The target is a PepSY domain-containing protein, or possibly one domain of it, with this sequence: MKRRSIVIATACLPVAAPFAWAHHGWSSFDQDRPLYLEGKVVRARWQNPHAELVIEVSPGLKVPADLATRQPPAQSAPVDGPGLLAKASAPRRADRQWTLELAPLTRLEAWKIAEIKPGANISAVGFTFKEEKGEPVMRVEYLFADGKVYGLRSSPA

The starting design is a 65-residue minibinder: QVAEEDLDEFLQDMREYVEYLRRRGNRRAARLTEAELRRRARQFAAAHGGDQRAMMRAFERELSQ

The two are predicted to dock like this:
């Protein structure tokens, strides 16, 4: 009687390059459906052309009850910040990790955003690709970190 | 080929980078006009197929030489 040899292939998942994805402009994003995300930063790239974070999404993610009452900062671009915060929803997909596209370093400096490192807890309101298809990427409109709120669409007003 | 909204985004990133360099005395950035930035934005879009990261990296390299 032949016994099957069970070769336990240790599936070493390749460490994927977390920031190897095509960069699209605003036309790819669903700006009518702002999303809310919160979680712990697990990887960060603080580099041009845009700083990027990977977060592990908090279990049981819900939009905070106070989100709609937060005061978004003024920006040089015309953004209906209060409207976006009021209509933000959790993603309909259940990805454990999301890439957050922030802004160029020059814009982050203008907002006086300190470099965000792995281990930080943050939240954000922003946009993903239409129909929530494709890579789990959010282009961040508002970043909430260290008890402050920053707008990333444009420079401070 | 590249949507106008995407070109406007890239153009805004270019303006911010140029202003950053101007404040630091970069003479090449000081000579750039808005019309030249608009023309360069379309050239980069044509060269890189609308890949925003590639477009911005190419522009930064050009100004940092």
């Amino acid at each position: 009687m032949k016994r099957r040899s069970i070769v336990i292939a240790t599936a070493c998942l390749p460490v994927a390059a977390p920031f190897a994805w095509a960069h699209h402009g605003w036309s790819s994003f669903d700006q009518d459906r702002p999303l809310y995300l919160e979680g712990k930063v697990v990887r960060a790239r603080w580099q041009n052309p845009h700083a990027e974070l990977v977060i592990e999404v908090s279990p049981g993610l819900k939009v905070p009850a106070d989100l709609a009452t937060r005061q978004p900062p003024a920006q040089s671009a015309p953004v209906d910040g209060p409207g976006l915060l009021a209509k933000a929803s959790a993603p309909r997909r259940a990805d454990r990790q999301w890439t957050l596209e922030l802004a160029p370093l020059t814009r982050l400096e203008a907002w006086k955003i300190a470099e965000i490192k792995p281990g930080a807890n943050i939240s954000a309101v922003g946009f993903t690709f239409k129909e929530e298809k494709g890579e789990p990427v959010m282009r961040v409109e508002y970043l909430f970190a260290d008890g402050k709120v920053y707008g990333l669409r444009s420079s401070p007003a | 080929q590249v949507a106008e909204e995407d070109l406007d985004e890239f153009l805004q990133d270019m303006r911010e980078y140029v202003e950053y360099l101007r404040r630091r005395g970069n003479r090449r950035a000081a000579r750039l006009t808005e019309a030249e930035l608009r023309r360069r934005a379309r050239q980069f879009a044509a060269a890189h197929g609308g890949d925003q990261r590639a477009m911005m990296r190419a522009f930064e390299r050009e100004l940092s030489q």

The site on the target includes a stretch from H23 to S27, a loop carrying N48, P49 and H50, and a patch around P104 and R107. It mixes ring-shaped side chains and exposed backbone with several positively charged arginines. All structures and binding outcomes here are computed, not measured. Each trial mutates the working design, meaning the best design so far.

If E9R were the only difference from the starting design, would predicted binding remain the same? No, it would fall sharply. Binder E9, in the first helix, lies against target W26, hydrogen-bonds to its backbone and forms a salt bridge with target R139. The arginine variant cannot be placed reliably, plausibly because it puts a positive charge beside R139.

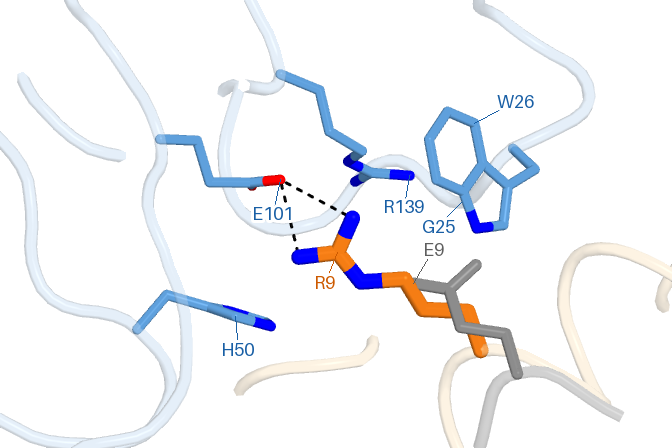
E9R is shown with the old side chain gray, the new one orange, and target residues including W26 and R139 blue. In every panel, a dashed line is a polar contact in that particular model; the text goes by what most predictions agree on, which may be fewer bonds.

Would the E16S variant bind better or worse than the working design? Far worse, by prediction. Binder E16, further along the first helix, pairs with the charge of target R107 and hydrogen-bonds to target S155. No dependable binding arrangement emerges with serine, which is uncharged and probably too short to replace those links.

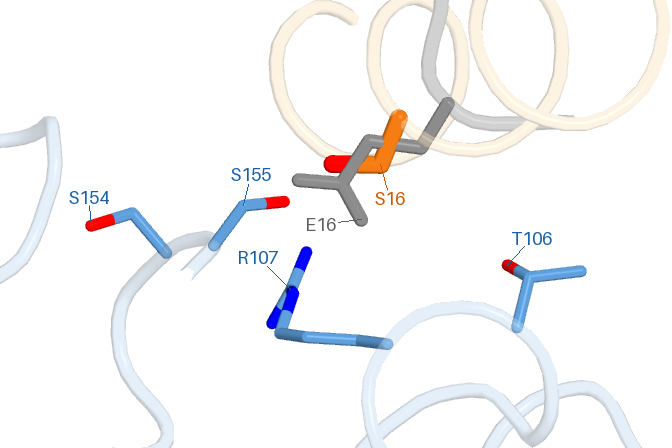
E16S is shown near target T106, R107, S154 and S155.

Is E16T a gain-of-affinity mutation? No, it greatly reduces predicted affinity, and the binder's placement is again uncertain. Threonine, like serine, lacks the reach and charge that glutamate offers target R107 and S155, which suggests a shared cause.

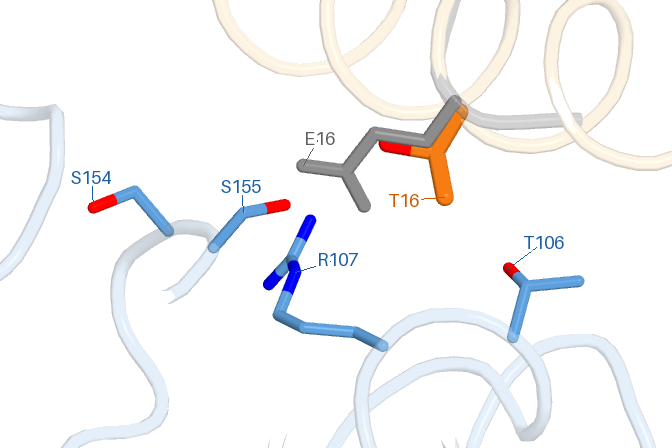
E16T is overlaid on the earlier design's pose, beside target R107 and S155.

Which label fits E5N: beneficial, detrimental or neutral? Detrimental, according to the prediction. Binder E5, early in the first helix, rests on target W26 and hydrogen-bonds to target Q31. The shorter asparagine may not reach these partners, though the variant yields no trustworthy structure to confirm this.

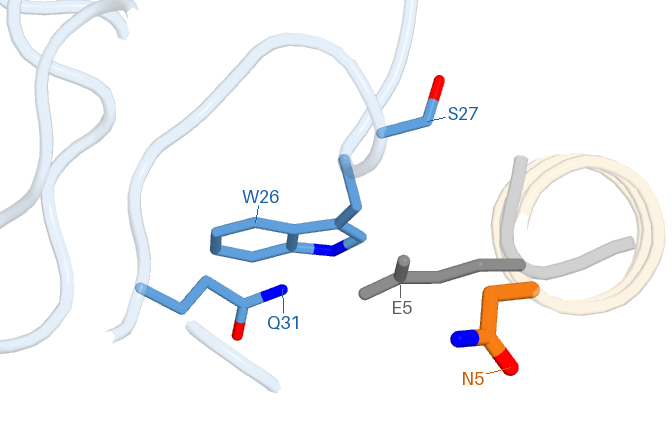
E5N is shown with target W26, S27 and Q31.

How does D13F look for binding? Promising: predicted binding improves, and the mutation enters the working design. In the first helix, binder D13 forms a salt bridge with target R107, whereas F13 sits against target P104. Elsewhere, binder E60 gains a hydrogen bond to target N48, and binder R53 loses one to target H23. Aromatic rings pair well with proline, and that contact seems to outweigh the lost charge pair.

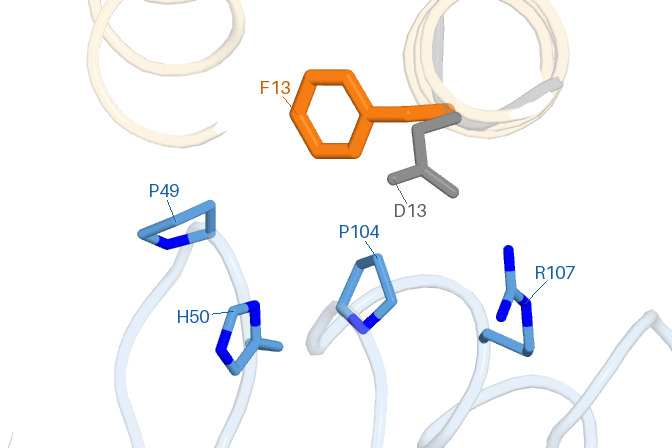
D13F is shown among target P49, H50, P104 and R107.

Would you keep the M56Q variant or drop it? Either way, as predicted binding hardly shifts, and M56 stays. Both side chains reach from the binder's fourth helix to target P49, so glutamine appears to be an adequate stand-in. New contacts of binder E5 with target S27 and binder R53 with target W21 bring no clear benefit.

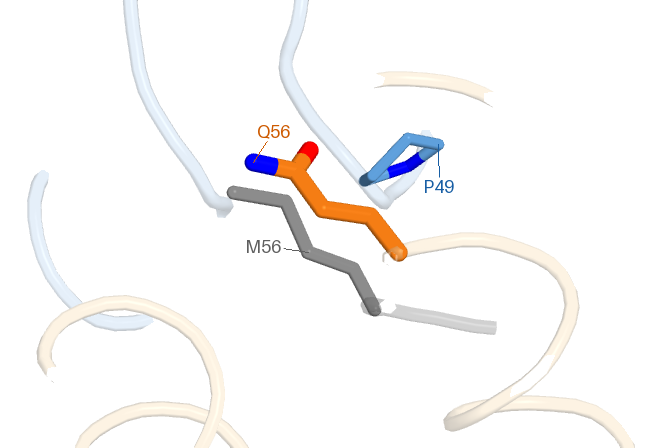
M56Q is shown beside target P49.

If E5Q were the only difference from the working design, would predicted binding remain the same? Yes, roughly, and E5 is retained. Glutamine preserves both the contact with target W26 and the hydrogen bond to target Q31. Taken with E5N, this suggests that length matters more than charge here.

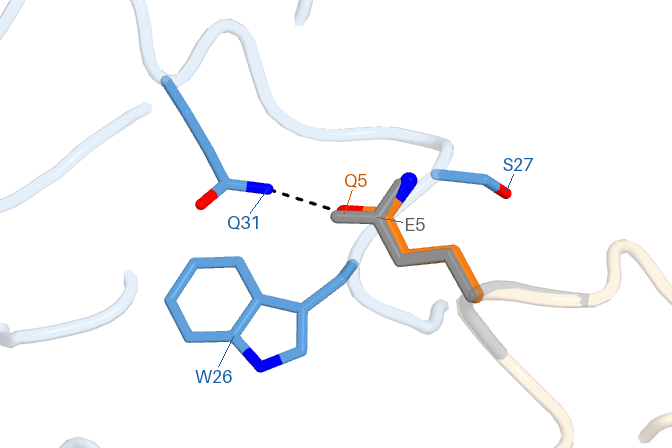
E5Q is shown with target W26, S27 and Q31.

Would the Q12L variant bind better or worse than the working design? It is predicted to bind better, and is carried forward with D13F. Binder Q12, in the first helix, only grazes target R107, while L12 settles against target R107 and S154. Arginine has a hydrocarbon stem beneath its charged tip, which may explain why leucine suits this spot.

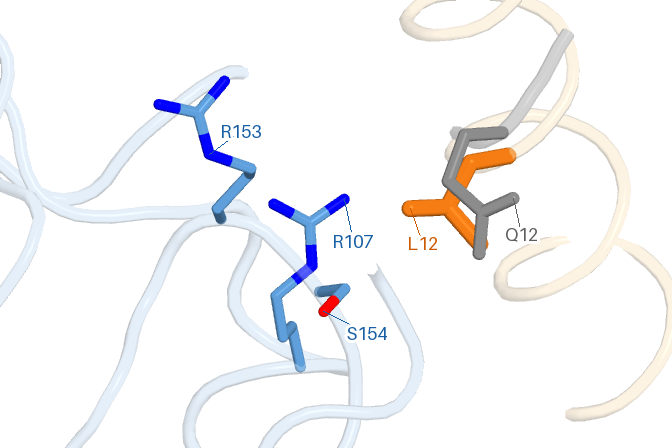
Q12L is shown near target R107, R153 and S154.

Is E9L a gain-of-affinity mutation? No, computed affinity drops steeply, and no convincing complex emerges. In the working design, binder E9 touches target G25 and W26 while keeping its bonds to the W26 backbone and target R139. Leucine offers bulk but can make neither polar link, the likely reason for the loss.

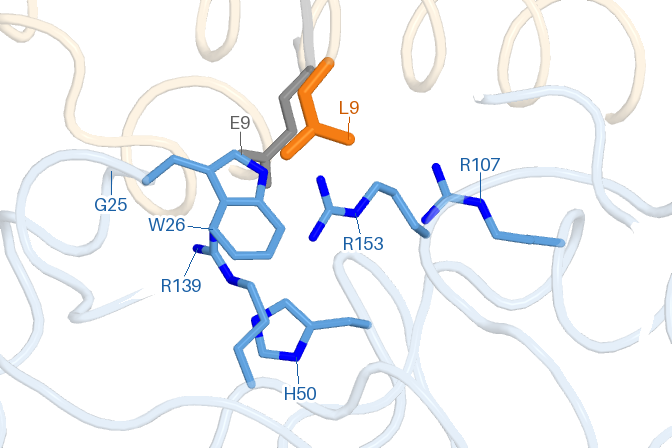
E9L is shown with target residues including G25, W26 and R139.

Is D51E best called beneficial, detrimental or neutral? Detrimental, in the computed comparison. Binder D51, in the loop before the fourth helix, only brushes target A22, H23 and H24, and E51 only brushes H23. Such faint contacts do not explain the result.

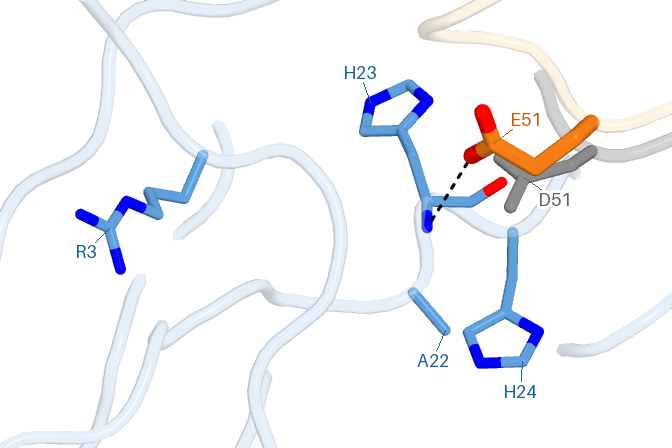
D51E is shown near target A22, H23 and H24.

How does E9I look for binding? Very poor: predicted binding deteriorates badly, leaving no reliable placement. Isoleucine's side chain cannot bond to the backbone of target W26 or pair with target R139. Arginine, leucine and isoleucine all remove the carboxylate of binder E9, which points to that group as the feature that matters.

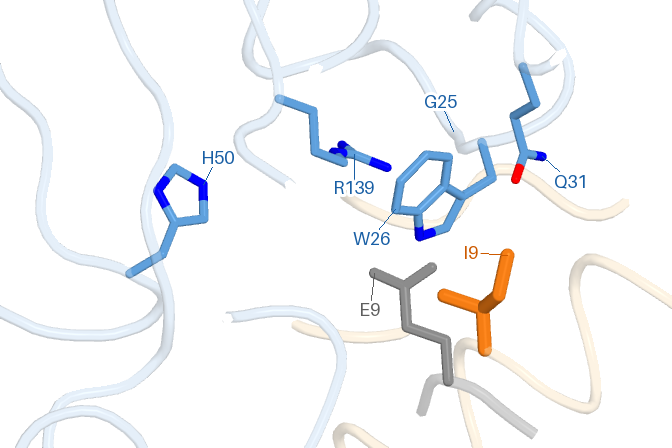
E9I is shown with target residues including W26, Q31 and R139.

Would you keep the D6G variant or drop it? Drop it, because modelled binding suffers. Binder D6, in the first helix, nestles against target H24, G25 and S27, hydrogen-bonding to the S27 side chain and the backbone of W26 and S27. Glycine holds no lasting contact, and the binder shifts. Binder E5 trades target W26 and Q31 for G25 and S27, binder E9 loses its bond to the W26 backbone, and binder Q52 meets target P49. The aspartate thus appears to hold the helix in position.

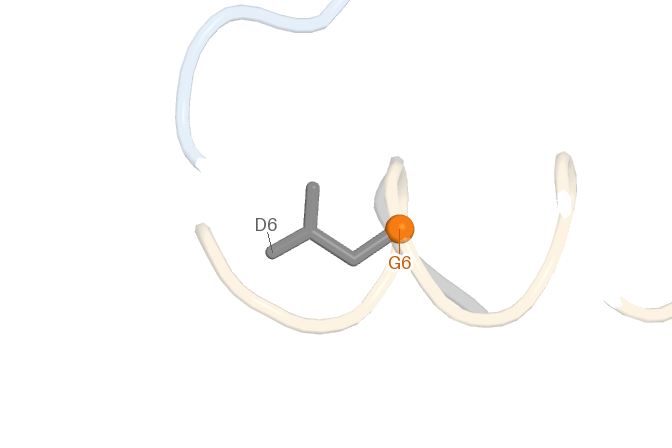
D6G is shown with the old binder laid onto the new pose, with no target residue near enough to draw.

If Q52T were the only difference from the working design, would predicted binding remain the same? No, it would increase, so Q52T joins Q12L+D13F. Binder Q52, in the fourth helix, lies along target H23, H24 and G25, with a backbone-to-backbone hydrogen bond to H23 and a bond to the H24 backbone. T52 keeps only the H24 contact and bond, but binder G50 gains a backbone hydrogen bond to H24, and binder R53 comes to rest on H23. The smaller side chain may let its neighbours fit more closely.

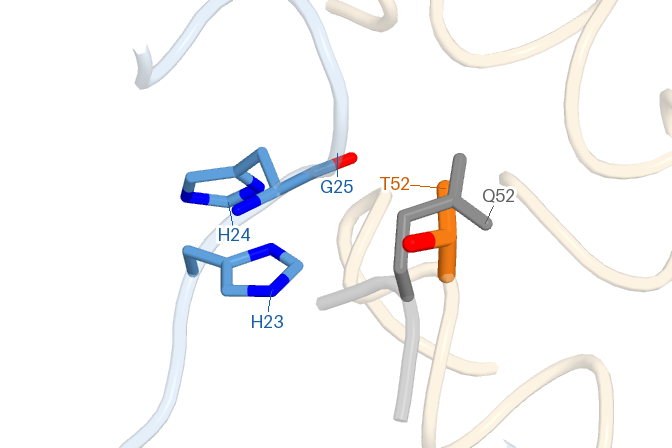
Q52T is shown beside target H23, H24 and G25.

Would the E60K variant bind better or worse than the working design? It is expected to bind far worse. Binder E60, in the fourth helix, touches and hydrogen-bonds to target N48, and the lysine variant has no credible bound position. Losing a hydrogen-bond acceptor may contribute, as may adding positive charge opposite an arginine-rich site.

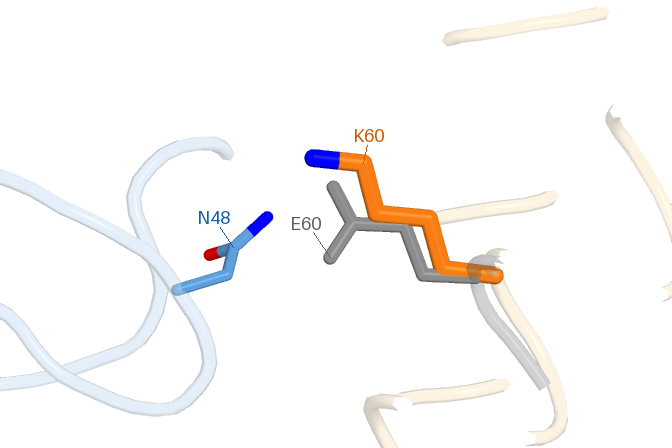
E60K is overlaid on the earlier design's pose, next to target N48.

Is E60Y a gain-of-affinity mutation? No, it reduces predicted affinity. Binder Y60 keeps the contact and hydrogen bond with target N48 and also reaches target P49, but binder T52 loses its bond to the backbone of target H24. The bulky ring may disturb the helix's fit, or the negative charge, also lost in E60K, may matter.

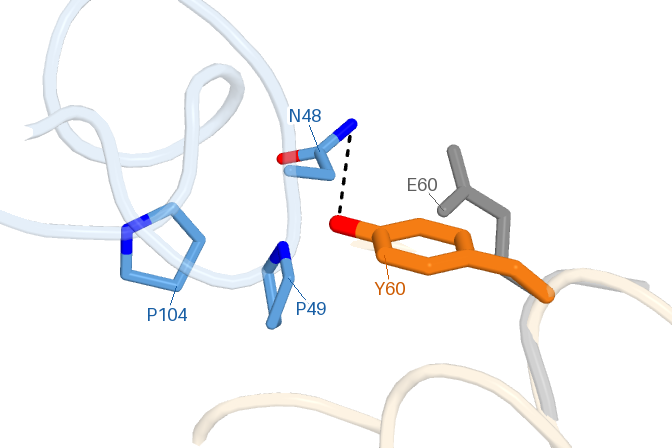
E60Y is shown with target N48, P49 and P104.

Which label fits A3S: beneficial, detrimental or neutral? Neutral, by prediction, so A3 stays. In the binder's opening loop, alanine and serine alike scarcely reach target S27, which probably leaves little to gain or lose.

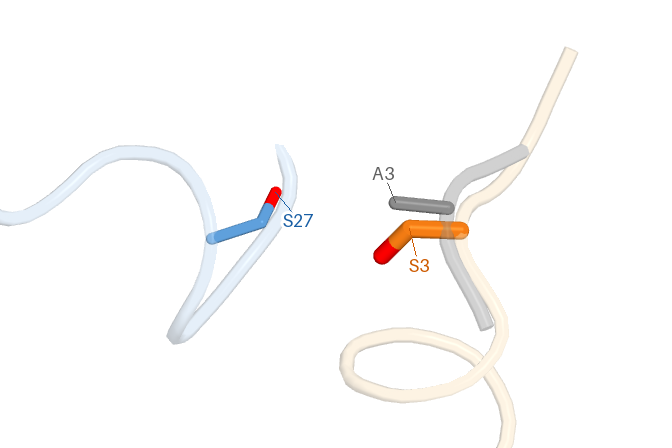
A3S is shown near target S27.

The best design overall carries Q12L+D13F+Q52T and is predicted to bind far better than the start, with a confidently modelled interface: QVAEEDLDEFLLFMREYVEYLRRRGNRRAARLTEAELRRRARQFAAAHGGDTRAMMRAFERELSQ

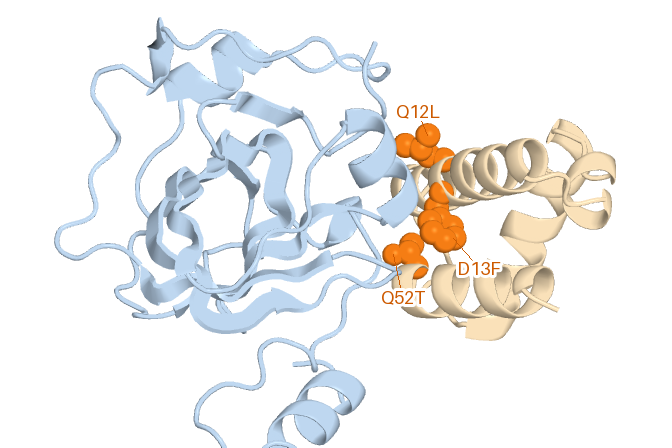
The whole final complex is shown with the target pale blue, the binder pale orange, and the side chains of Q12L+D13F+Q52T as orange spheres.

Against this target, the predictions favor a first helix with well-placed acidic side chains: binder D6 for target W26 and S27, binder E9 for target W26 and R139, and binder E16 for target R107 and S155. Binder position 5 takes glutamate or glutamine, both long enough to reach target W26 and Q31. Hydrophobic residues are favored mid-helix, with binder L12 against target R107 and S154, and binder F13 against target P104.

In the fourth helix, the predictions favor compact threonine at binder position 52 beside target H24, methionine or glutamine at 56 against target P49, and glutamate at 60 for target N48. The final model also rests binder Y20 on target T106 and forms salt bridges from binder R24 to target E109 and from binder R53 to target E52 and E101, though no trial tests these positions.

The changes to avoid in the binder, by prediction, are positive or hydrophobic residues at 9, short hydroxyl side chains at 16, asparagine at 5, glycine at 6, glutamate at 51, and lysine or tyrosine at 60.